The target was the bacterial type III secretion component protein SctB: MQTLLNHLASRLGQKPFVSDRQGHYHLHIDNYNLFFRQQGTELVLSSPLSWRHNPKDPSGAELLKTLLQQVTRWGRHAPHALTLDESENLILEARLNLDSLDVQILEQMLTLHVDLLEQVMALLSETQSAPQWKQAIWQP

The starting nanobody, numbered sequentially along its chain, was: EVQLLESGGGEVQPGGSLRLSCAASGFTFSISRMSWYRQAPGKQREWVSEIYLFNRTNYAESVKGRFTISRDNAKNTLYLQMSSLRAEDTAVYYCAKIDIGRPRGRPSHWGQGTLVTVKP

Here is the predicted structure of the unmutated complex.
Amino acid sequence: MQTLLNHLASRLGQKPFVSDRQGHYHLHIDNYNLFFRQQGTELVLSSPLSWRHNPKDPSGAELLKTLLQQVTRWGRHAPHALTLDESENLILEARLNLDSLDVQILEQMLTLHVDLLEQVMALLSETQSAPQWKQAIWQP
Amino acid sequence: EVQLLESGGGEVQPGGSLRLSCAASGFTFSISRMSWYRQAPGKQREWVSEIYLFNRTNYAESVKGRFTISRDNAKNTLYLQMSSLRAEDTAVYYCAKIDIGRPRGRPSHWGQGTLVTVKP
């Protein structure tokens, strides 16, 4: 895994990745963290999102349903899923088989991961946080 | 703090060439979506080109084949090489950064702009 991540870092114009104490590798883009870890025979690429599920809030449940339906539409050749961690934080995650993984496949998956982050964050922004004054500015 | 500063604008004759530069700071440049926009007098600001991960590029049809976007990650500098310039390319050119989660076509940060004038 480390050799692949070093090649990825070079392709990104970044210094070689350094793992943390848990063996996780970090990439920071804008306000988002991307983590690479090995789990068995898989490389796991994950991003915690700045959205926490509140099971007592029905509007949050509807948003989560919408996001899961959208993930199904992604799903032809994308290994990505939306999950909740133990603290109910939303996570975008992909799992890649290390046996068949090369740096070109990893680049494609990272590119797709970022595209999907953008889509998820746009949906979260539209459904929860569109301020009334911004909507009024755009009303014809 | 994100800072973008364009340079390299000037006057050129039709068919001429010019290279614009944008010095960037305050963010991780090599992994950010960077774009050029332009605004002709009396017109809306329009997208010209973008560069993203692994130097993947896209161009507006009006400039495709004539303009080349690139970047130097060691210098934190974005470039726009313009060739076969035409009168309709006269505009203020802006460097822009688009953060993840912004609506597409809506940059989060802008430079101050640099003027390109193609003489009639």

All structures and effects on binding described here came from computed models of the complex, and none was measured.

## Round 1: Ser30, Arg56 and Ile100

The first variant combined p.Ser30Glu, p.Arg56Gln and p.Ile100Trp. In the starting nanobody, which served as the template, Ser30 hydrogen-bonded to the target's Leu12 backbone and Gln14, while Arg56 grazed its Thr111. Ile100 lay against target Ile29, Tyr32, Val114, Leu117 and Glu118.

The takeaway was that predicted binding deteriorated sharply. No reliable complex emerged. Tryptophan may have been too bulky, or glutamate unable to reproduce serine's hydrogen bonds, but the effects could not be separated.

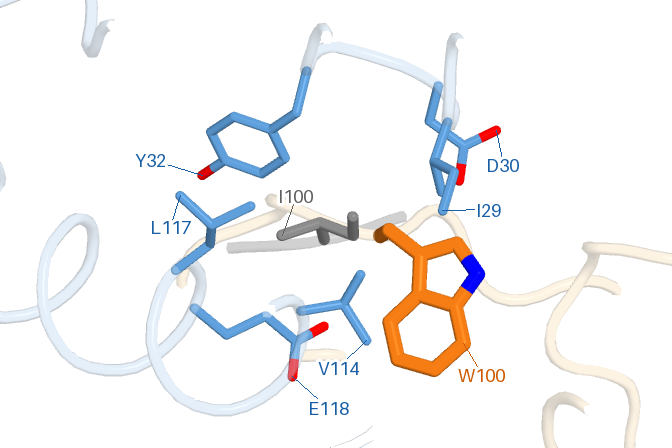
The p.Ile100Trp site, with the old side chain in gray, the new one in orange, and target residues including Ile29, Tyr32 and Val114 in blue. In every panel, a dashed line is a polar contact in that particular model; the discussion ignores those that don't recur across predictions.

## Round 2: Gly101

The replacement p.Gly101Tyr put a ring on a CDR3 glycine that had only brushed target Glu118, Met121 and Ala122.

Predicted affinity showed a steep decline from the template, and the binder could not be placed with confidence. Sparse contact did not necessarily mean spare room: the loop probably relied on glycine's small size or backbone freedom.

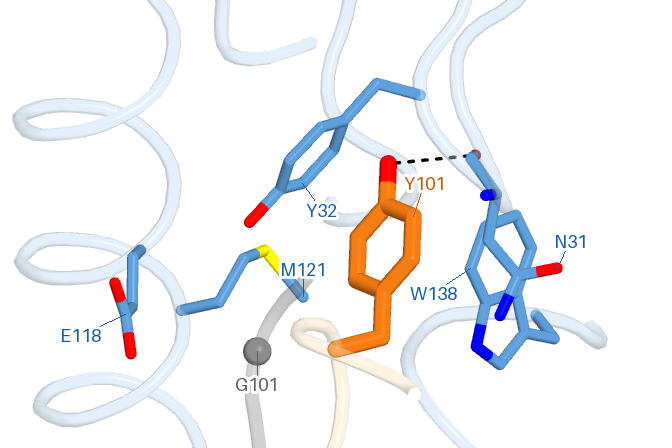
The p.Gly101Tyr site with target Asn31, Tyr32, Glu118 and Met121.

## Round 3: Asp99

In p.Asp99Gly, the binder gave up a side chain that rested against target Asp30, placing like charges close together.

After the replacement, the expected affinity was lower, and the binding geometry was uncertain. Any relief of repulsion was perhaps outweighed by lost packing or a more flexible CDR3.

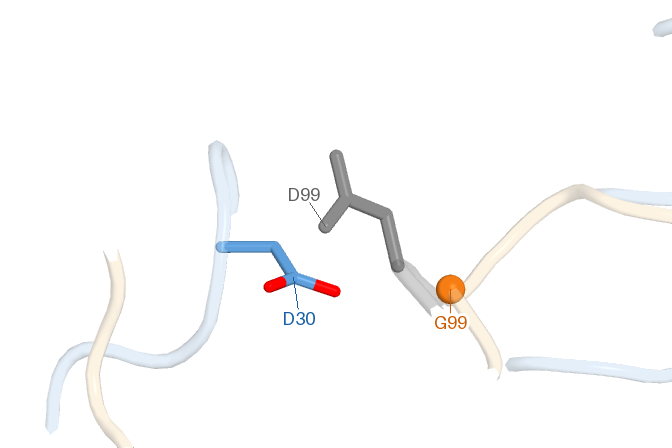
The p.Asp99Gly site beside target Asp30.

## Round 4: Thr28, Tyr52 and Arg106

This round joined p.Thr28Asn, p.Tyr52Asp and p.Arg106Glu. Binder Thr28 had skimmed target Gln14 and His28, Tyr52 had leaned on target Val114, and Arg106 had no lasting partner.

In summary, the prediction was a major setback, with no dependable pose. Placing aspartate against a nonpolar valine was a plausible cause, though it was never tested alone.

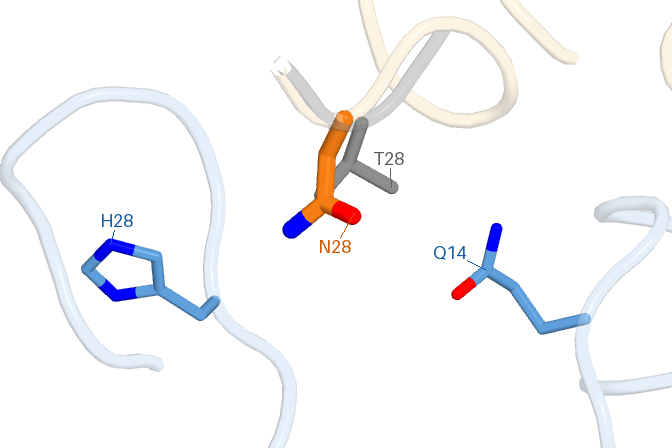
The p.Thr28Asn site with target Gln14 and His28, the variant overlaid on the template's pose.

## Round 5: Leu53, Phe54 and Gly101

Here p.Leu53Asn and p.Phe54His accompanied p.Gly101Tyr. In CDR2, Leu53 had touched target Val114, and Phe54 had nestled among the target's helical residues Leu8, Arg11, Leu12, Glu107 and Leu110. Gly101 lay near target Glu118.

In this model, the replacements appeared to leave the nanobody much worse at binding. Its contacts could not be assigned. The tyrosine had been very damaging alone, so any added cost of a more polar CDR2 remained unknown.

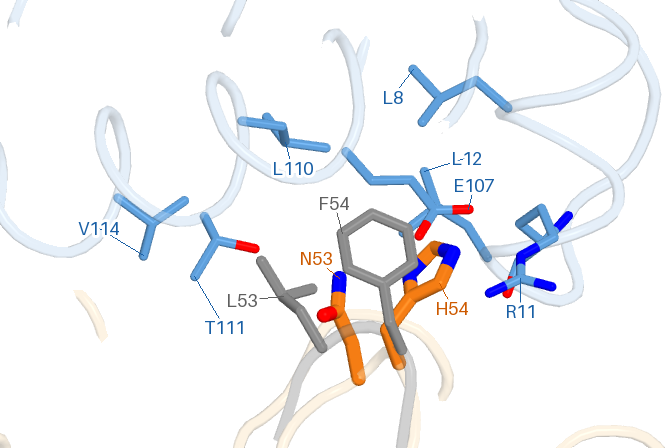
The p.Phe54His and p.Leu53Asn sites with target Leu8, Leu12, Leu110 and Val114, the variant overlaid on the template's pose.

## Round 6: Leu53, Phe54 and Asp99

The set p.Leu53His, p.Phe54Leu and p.Asp99Thr altered the binder residues that met, respectively, target Val114, the patch around target Leu12, and target Asp30.

The computed takeaway was that binding deteriorated greatly. The model settled on no clear arrangement. Leucine kept position 54 hydrophobic but may have covered the patch less well than a flat ring, and either accompanying replacement could also have contributed.

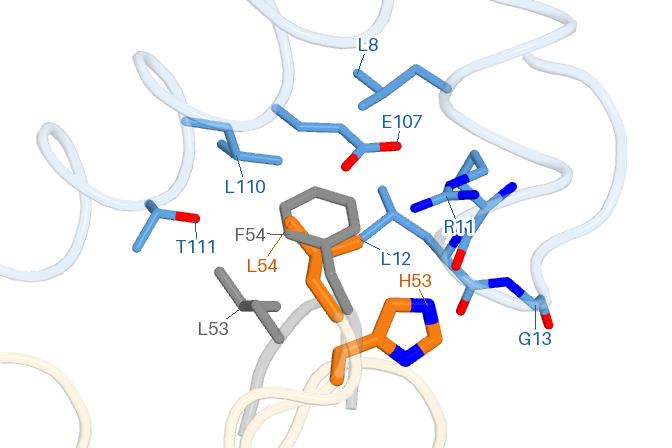
The p.Phe54Leu and p.Leu53His sites with target Leu8, Arg11, Leu12 and Leu110, the variant overlaid on the template's pose.

## Round 7: Ser30

The single replacement p.Ser30Ile changed the CDR1 serine that sat against target Gly13 and hydrogen-bonded to the neighboring Leu12 backbone and Gln14.

Modelled affinity registered a large decline from the template, and no trustworthy pose was found. Isoleucine has no hydroxyl and adds branched bulk, which suggested that this target loop needed a small polar partner.

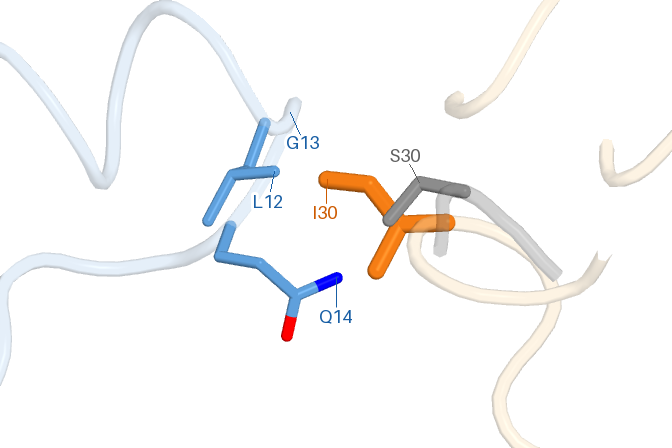
The p.Ser30Ile site with target Leu12, Gly13 and Gln14, the variant overlaid on the template's pose.

## Round 8: Arg106

With p.Arg106Leu, a hydrophobic side chain took the place of a CDR3 arginine that had no persistent contact with the target.

After this replacement, predicted affinity was about the same. Leucine likewise found no steady partner, consistent with a position outside the interface. Binder Ser30 lost its packing against target Gly13 at little apparent cost, and the starting design remained the template.

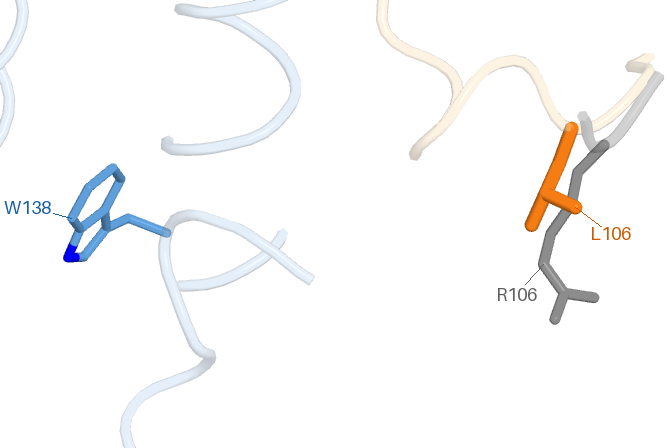
The p.Arg106Leu site with target Trp138.

## Round 9: Ile100

The replacement p.Ile100Leu exchanged one isomer for another. Binder Ile100 had bridged the target's strand residues Ile29 and Tyr32 and its helical Val114, Leu117 and Glu118, with a backbone hydrogen bond to target Asp30.

The prediction amounted to a large improvement, and this variant became the template. Leu100 kept the hydrogen bond and the packing against Ile29, Tyr32 and Glu118, added packing against Asp30, and let go of Val114 and Leu117. These contacts did not readily explain so large a gain. Moving the branch point away from the backbone may have let the loop sit with less strain.

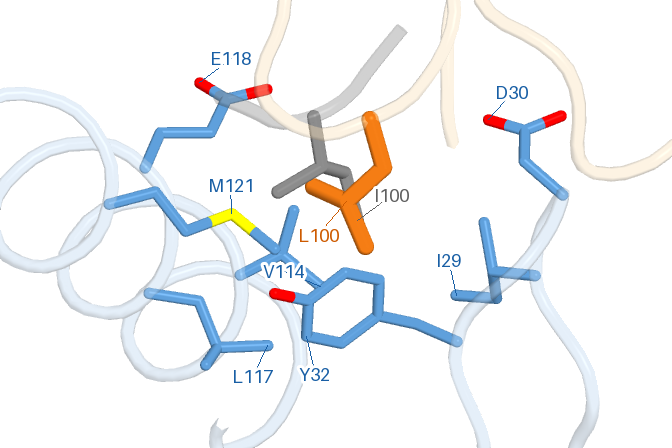
The p.Ile100Leu site with target Ile29, Asp30, Tyr32, Val114, Leu117 and Glu118.

## Round 10: Gly101

On the Leu100 template, p.Gly101Ile replaced a glycine that made only glancing contact with target Met121.

In the model, this appeared to leave the binder far worse at engaging the target, with no well-defined complex. An aliphatic side chain thus fared like the aromatic one, again suggesting a need for glycine's compactness or conformational range.

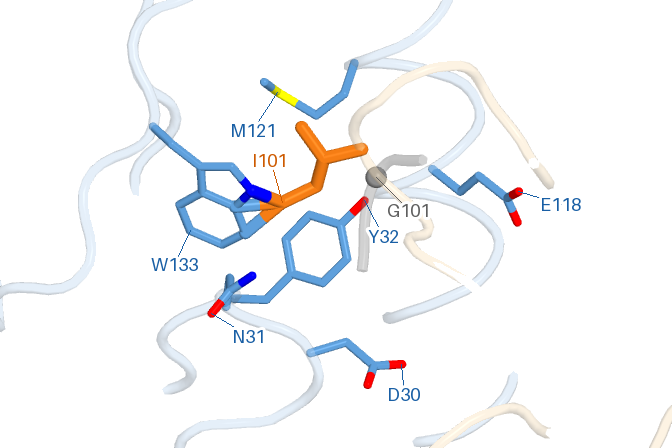
The p.Gly101Ile site with target Asn31, Tyr32, Glu118 and Met121.

## Round 11: Ile31, Asp99 and Arg104

This variant carried p.Ile31Ser, p.Asp99Gly and p.Arg104Pro. Binder Ile31 had pressed against target Leu12, Gln14 and Ile29, Asp99 had adjoined target Asp30, and Arg104 had just reached target Asp115 and Glu118.

The takeaway from the prediction was a severe deterioration in binding. No pose could be trusted. Glycine at 99 had already been unfavorable on the earlier template, while serine may have sacrificed hydrophobic packing and proline may have distorted CDR3.

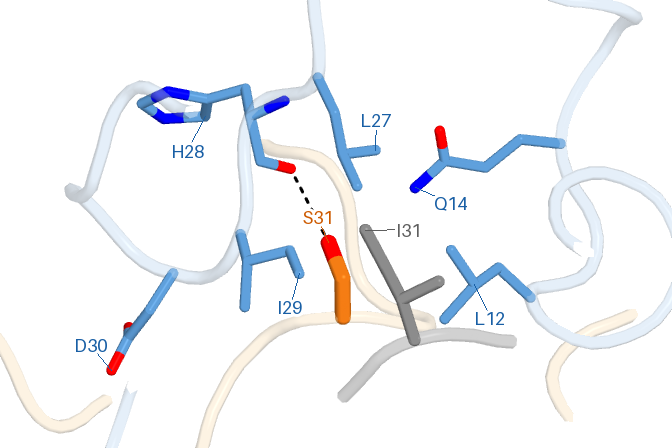
The p.Ile31Ser site with target Leu12, Gln14 and Ile29.

## Round 12: Leu100, Gly101 and Arg104

The replacements p.Leu100Tyr, p.Gly101Tyr and p.Arg104Asn all fell in CDR3. Leu100 had fitted against target Ile29, Asp30, Tyr32 and Glu118, whereas Gly101 and Arg104 had only grazed the nearby target helix.

Computed affinity fell far below that of the template, and the interface was left undefined. Adjacent tyrosines probably crowded the site, although the loss of Gly101 might have sufficed.

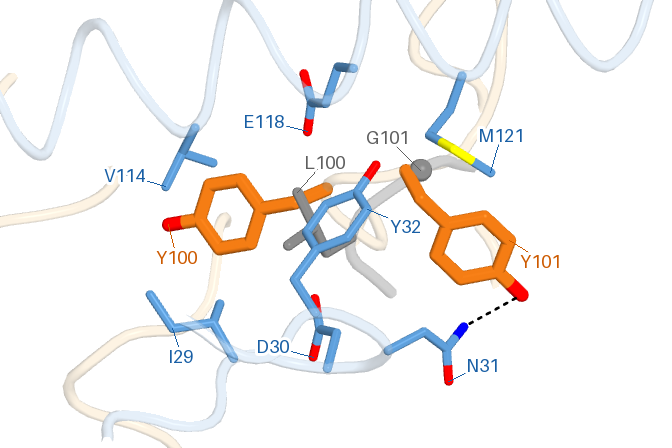
The p.Leu100Tyr and p.Gly101Tyr sites with target Ile29, Tyr32, Glu118 and Met121.

## Round 13: Tyr52, Asn55 and Gly105

This round combined p.Tyr52Phe, p.Asn55Asp and p.Gly105Ser. Binder Tyr52 had rested on target Val114, and neither Asn55 nor Gly105 had engaged the target consistently.

After these replacements, predicted affinity was higher, and all three passed into the template. Phe52 reached target Ile29 as well as Val114, while Asp55 and Ser105 had no regular partners. Elsewhere, binder Leu53 gained contact with Ile29, the Gly101 backbone hydrogen-bonded to target Glu118, and Leu100 stopped packing against target Asp30. Removing the hydroxyl may have helped the ring settle on a nonpolar surface, but indirect effects of the other replacements could not be excluded.

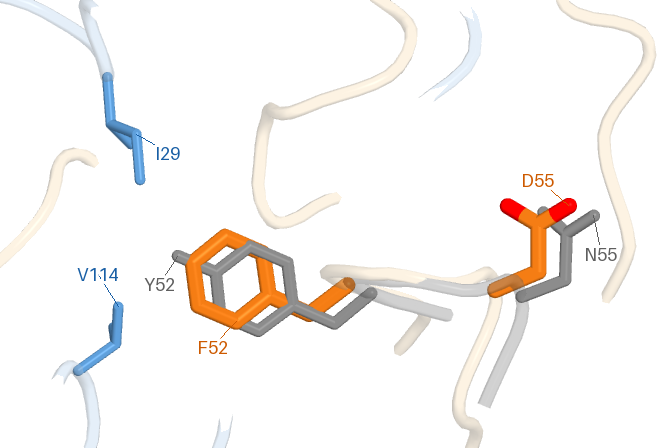
The p.Tyr52Phe and p.Asn55Asp sites with target Ile29 and Val114.

## Round 14: Arg33, Asp99 and Leu100

The next set was p.Arg33Lys, p.Asp99Arg and p.Leu100Phe. Binder Arg33 had formed a salt bridge with target Glu118, Asp99 had abutted target Asp30, and Leu100 had lain against target Ile29, Tyr32 and Glu118.

In sum, this was a large predicted setback. Lys33 lost the salt bridge, and Arg99 touched Asp30 without forming one. Phe100 added packing against target Asp30 and Val114 and a backbone hydrogen bond to Asn31, but binder Leu53 lost its packing and Gly101 its hydrogen bond. The larger ring may have gained contacts at its neighbors' expense, or lysine may have lacked arginine's reach.

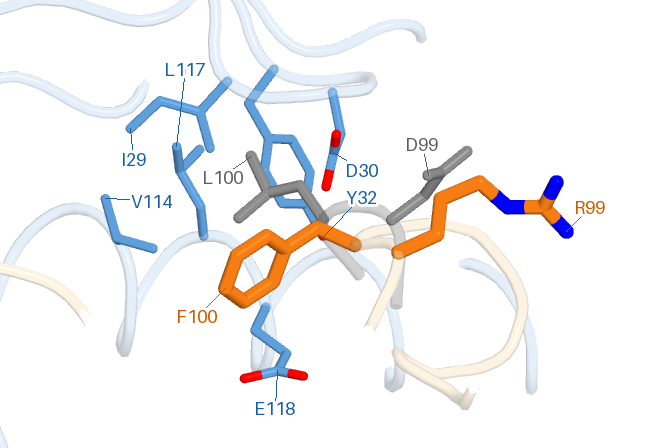
The p.Leu100Phe and p.Asp99Arg sites with target Ile29, Asp30, Tyr32, Val114 and Glu118.

## Round 15: Ser30, Ile31 and Leu53

Here p.Ser30Asp and p.Ile31Phe came with p.Leu53Gly. Binder Ser30 had hydrogen-bonded along target Leu12 to Gln14, Ile31 had met target Leu12, Gln14 and Ile29, and Leu53 had covered target Ile29 and Val114.

In this model, the nanobody appeared much less able to bind. It docked differently, with Asp30 brushing target Gln108, Phe31 against target His77, and the Gly53 backbone hydrogen-bonded to target Asp115 and Gln119. Added charge and bulk in CDR1, together with lost packing in CDR2, probably spoiled the original fit.

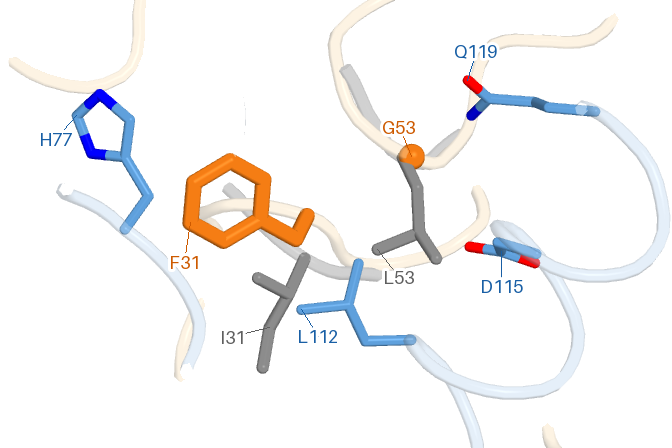
The p.Ile31Phe and p.Leu53Gly sites with target His77, Asp115 and Gln119, the template overlaid on the variant's pose.

## Round 16: Phe54

The replacement p.Phe54Arg put a charged side chain where the binder's ring had sat among target Leu8, Arg11, Leu12, Glu107 and Leu110.

The takeaway was a steep deterioration in modelled binding. The nanobody adopted another pose, in which Arg54 scarcely reached target Leu112 and Asp115. Despite the nearby Glu107, the leucine-rich patch apparently suited a nonpolar ring, and Arg11 may have repelled the new charge.

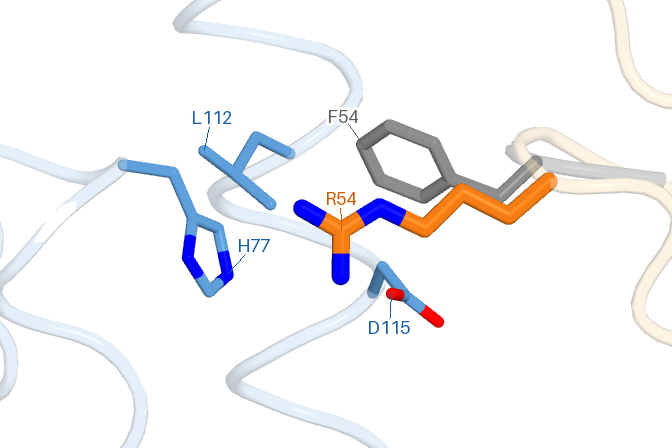
The p.Phe54Arg site with target His77, Leu112 and Asp115, the template overlaid on the variant's pose.

## Round 17: Gly101

In p.Gly101Asp, a short acidic side chain was added to the binder residue whose backbone hydrogen-bonded to target Glu118.

Expected affinity showed a large decline from the template. Asp101 hydrogen-bonded to target Asn31 and leaned on Tyr32, but its backbone bond to Glu118 was gone. Binder Leu100 gained contact with target Val114, and Arg104 formed a salt bridge with Glu118. Repulsion from the acidic surface may have contributed, but the similar outcomes with tyrosine and isoleucine pointed to the loss of glycine itself.

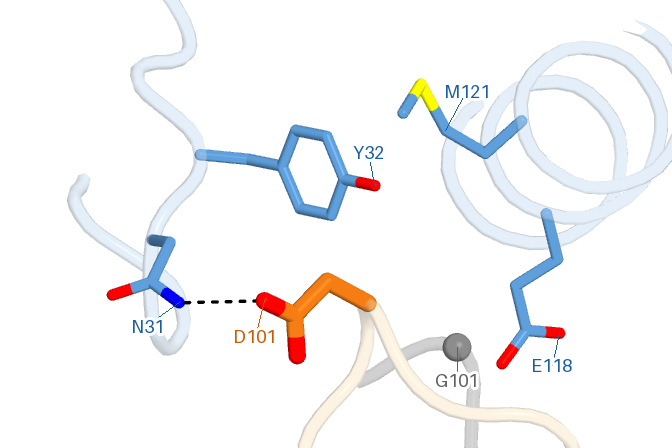
The p.Gly101Asp site with target Asn31, Tyr32, Glu118 and Met121.

## What the predictions favored

The best design was the template from round 13, carrying p.Tyr52Phe, p.Asn55Asp, p.Ile100Leu and p.Gly105Ser. It had a confidently modelled interface and was predicted to bind far better than the starting nanobody.

Its sequence was: EVQLLESGGGEVQPGGSLRLSCAASGFTFSISRMSWYRQAPGKQREWVSEIFLFDRTNYAESVKGRFTISRDNAKNTLYLQMSSLRAEDTAVYYCAKIDLGRPRSRPSHWGQGTLVTVKP

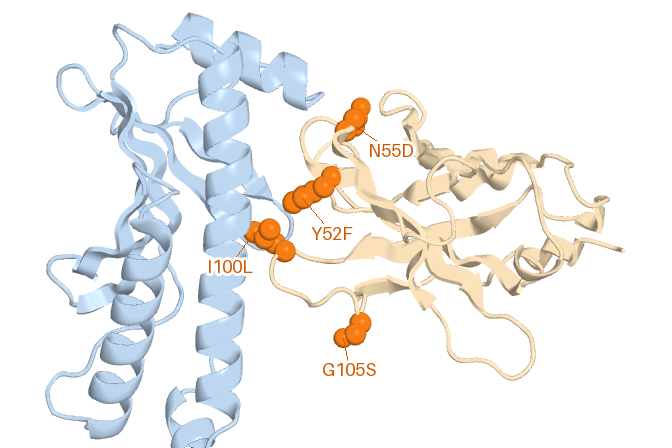
The whole final complex, with the target in pale blue, the binder in pale orange, and side chains that differ from the start as orange spheres.

The predictions favored a binder that covered SctB's nonpolar surface with well-fitted hydrophobic side chains. Leucine at 100, against target Ile29, Tyr32 and Glu118, gave the only gain traceable to a single replacement. Phe54 occupied the patch around target Leu8, Leu12 and Leu110, and Ile31 spanned target Leu12 and Ile29. Phe52 and Leu53 shared target Ile29 and Val114, although the support for Phe52 came from a combined variant.

Around this core, the models favored a small hydrogen-bonding serine at 30 and a glycine at 101. Binder Arg33, Arg56 and Lys97 formed salt bridges with target Glu118, Glu107 and Asp30, respectively, though none was varied alone. Aspartate at 99 was preferred to glycine despite the neighboring like charge, whereas position 106 tolerated leucine.

The predictions argued against a side chain at 101, a bulky nonpolar residue at 30 and a positive charge at 54. Aromatic residues at 100 also fared poorly, though always alongside other replacements. Extra contacts were no guarantee of better predicted binding, which seemed to depend more on each side chain matching the size and polarity of its site.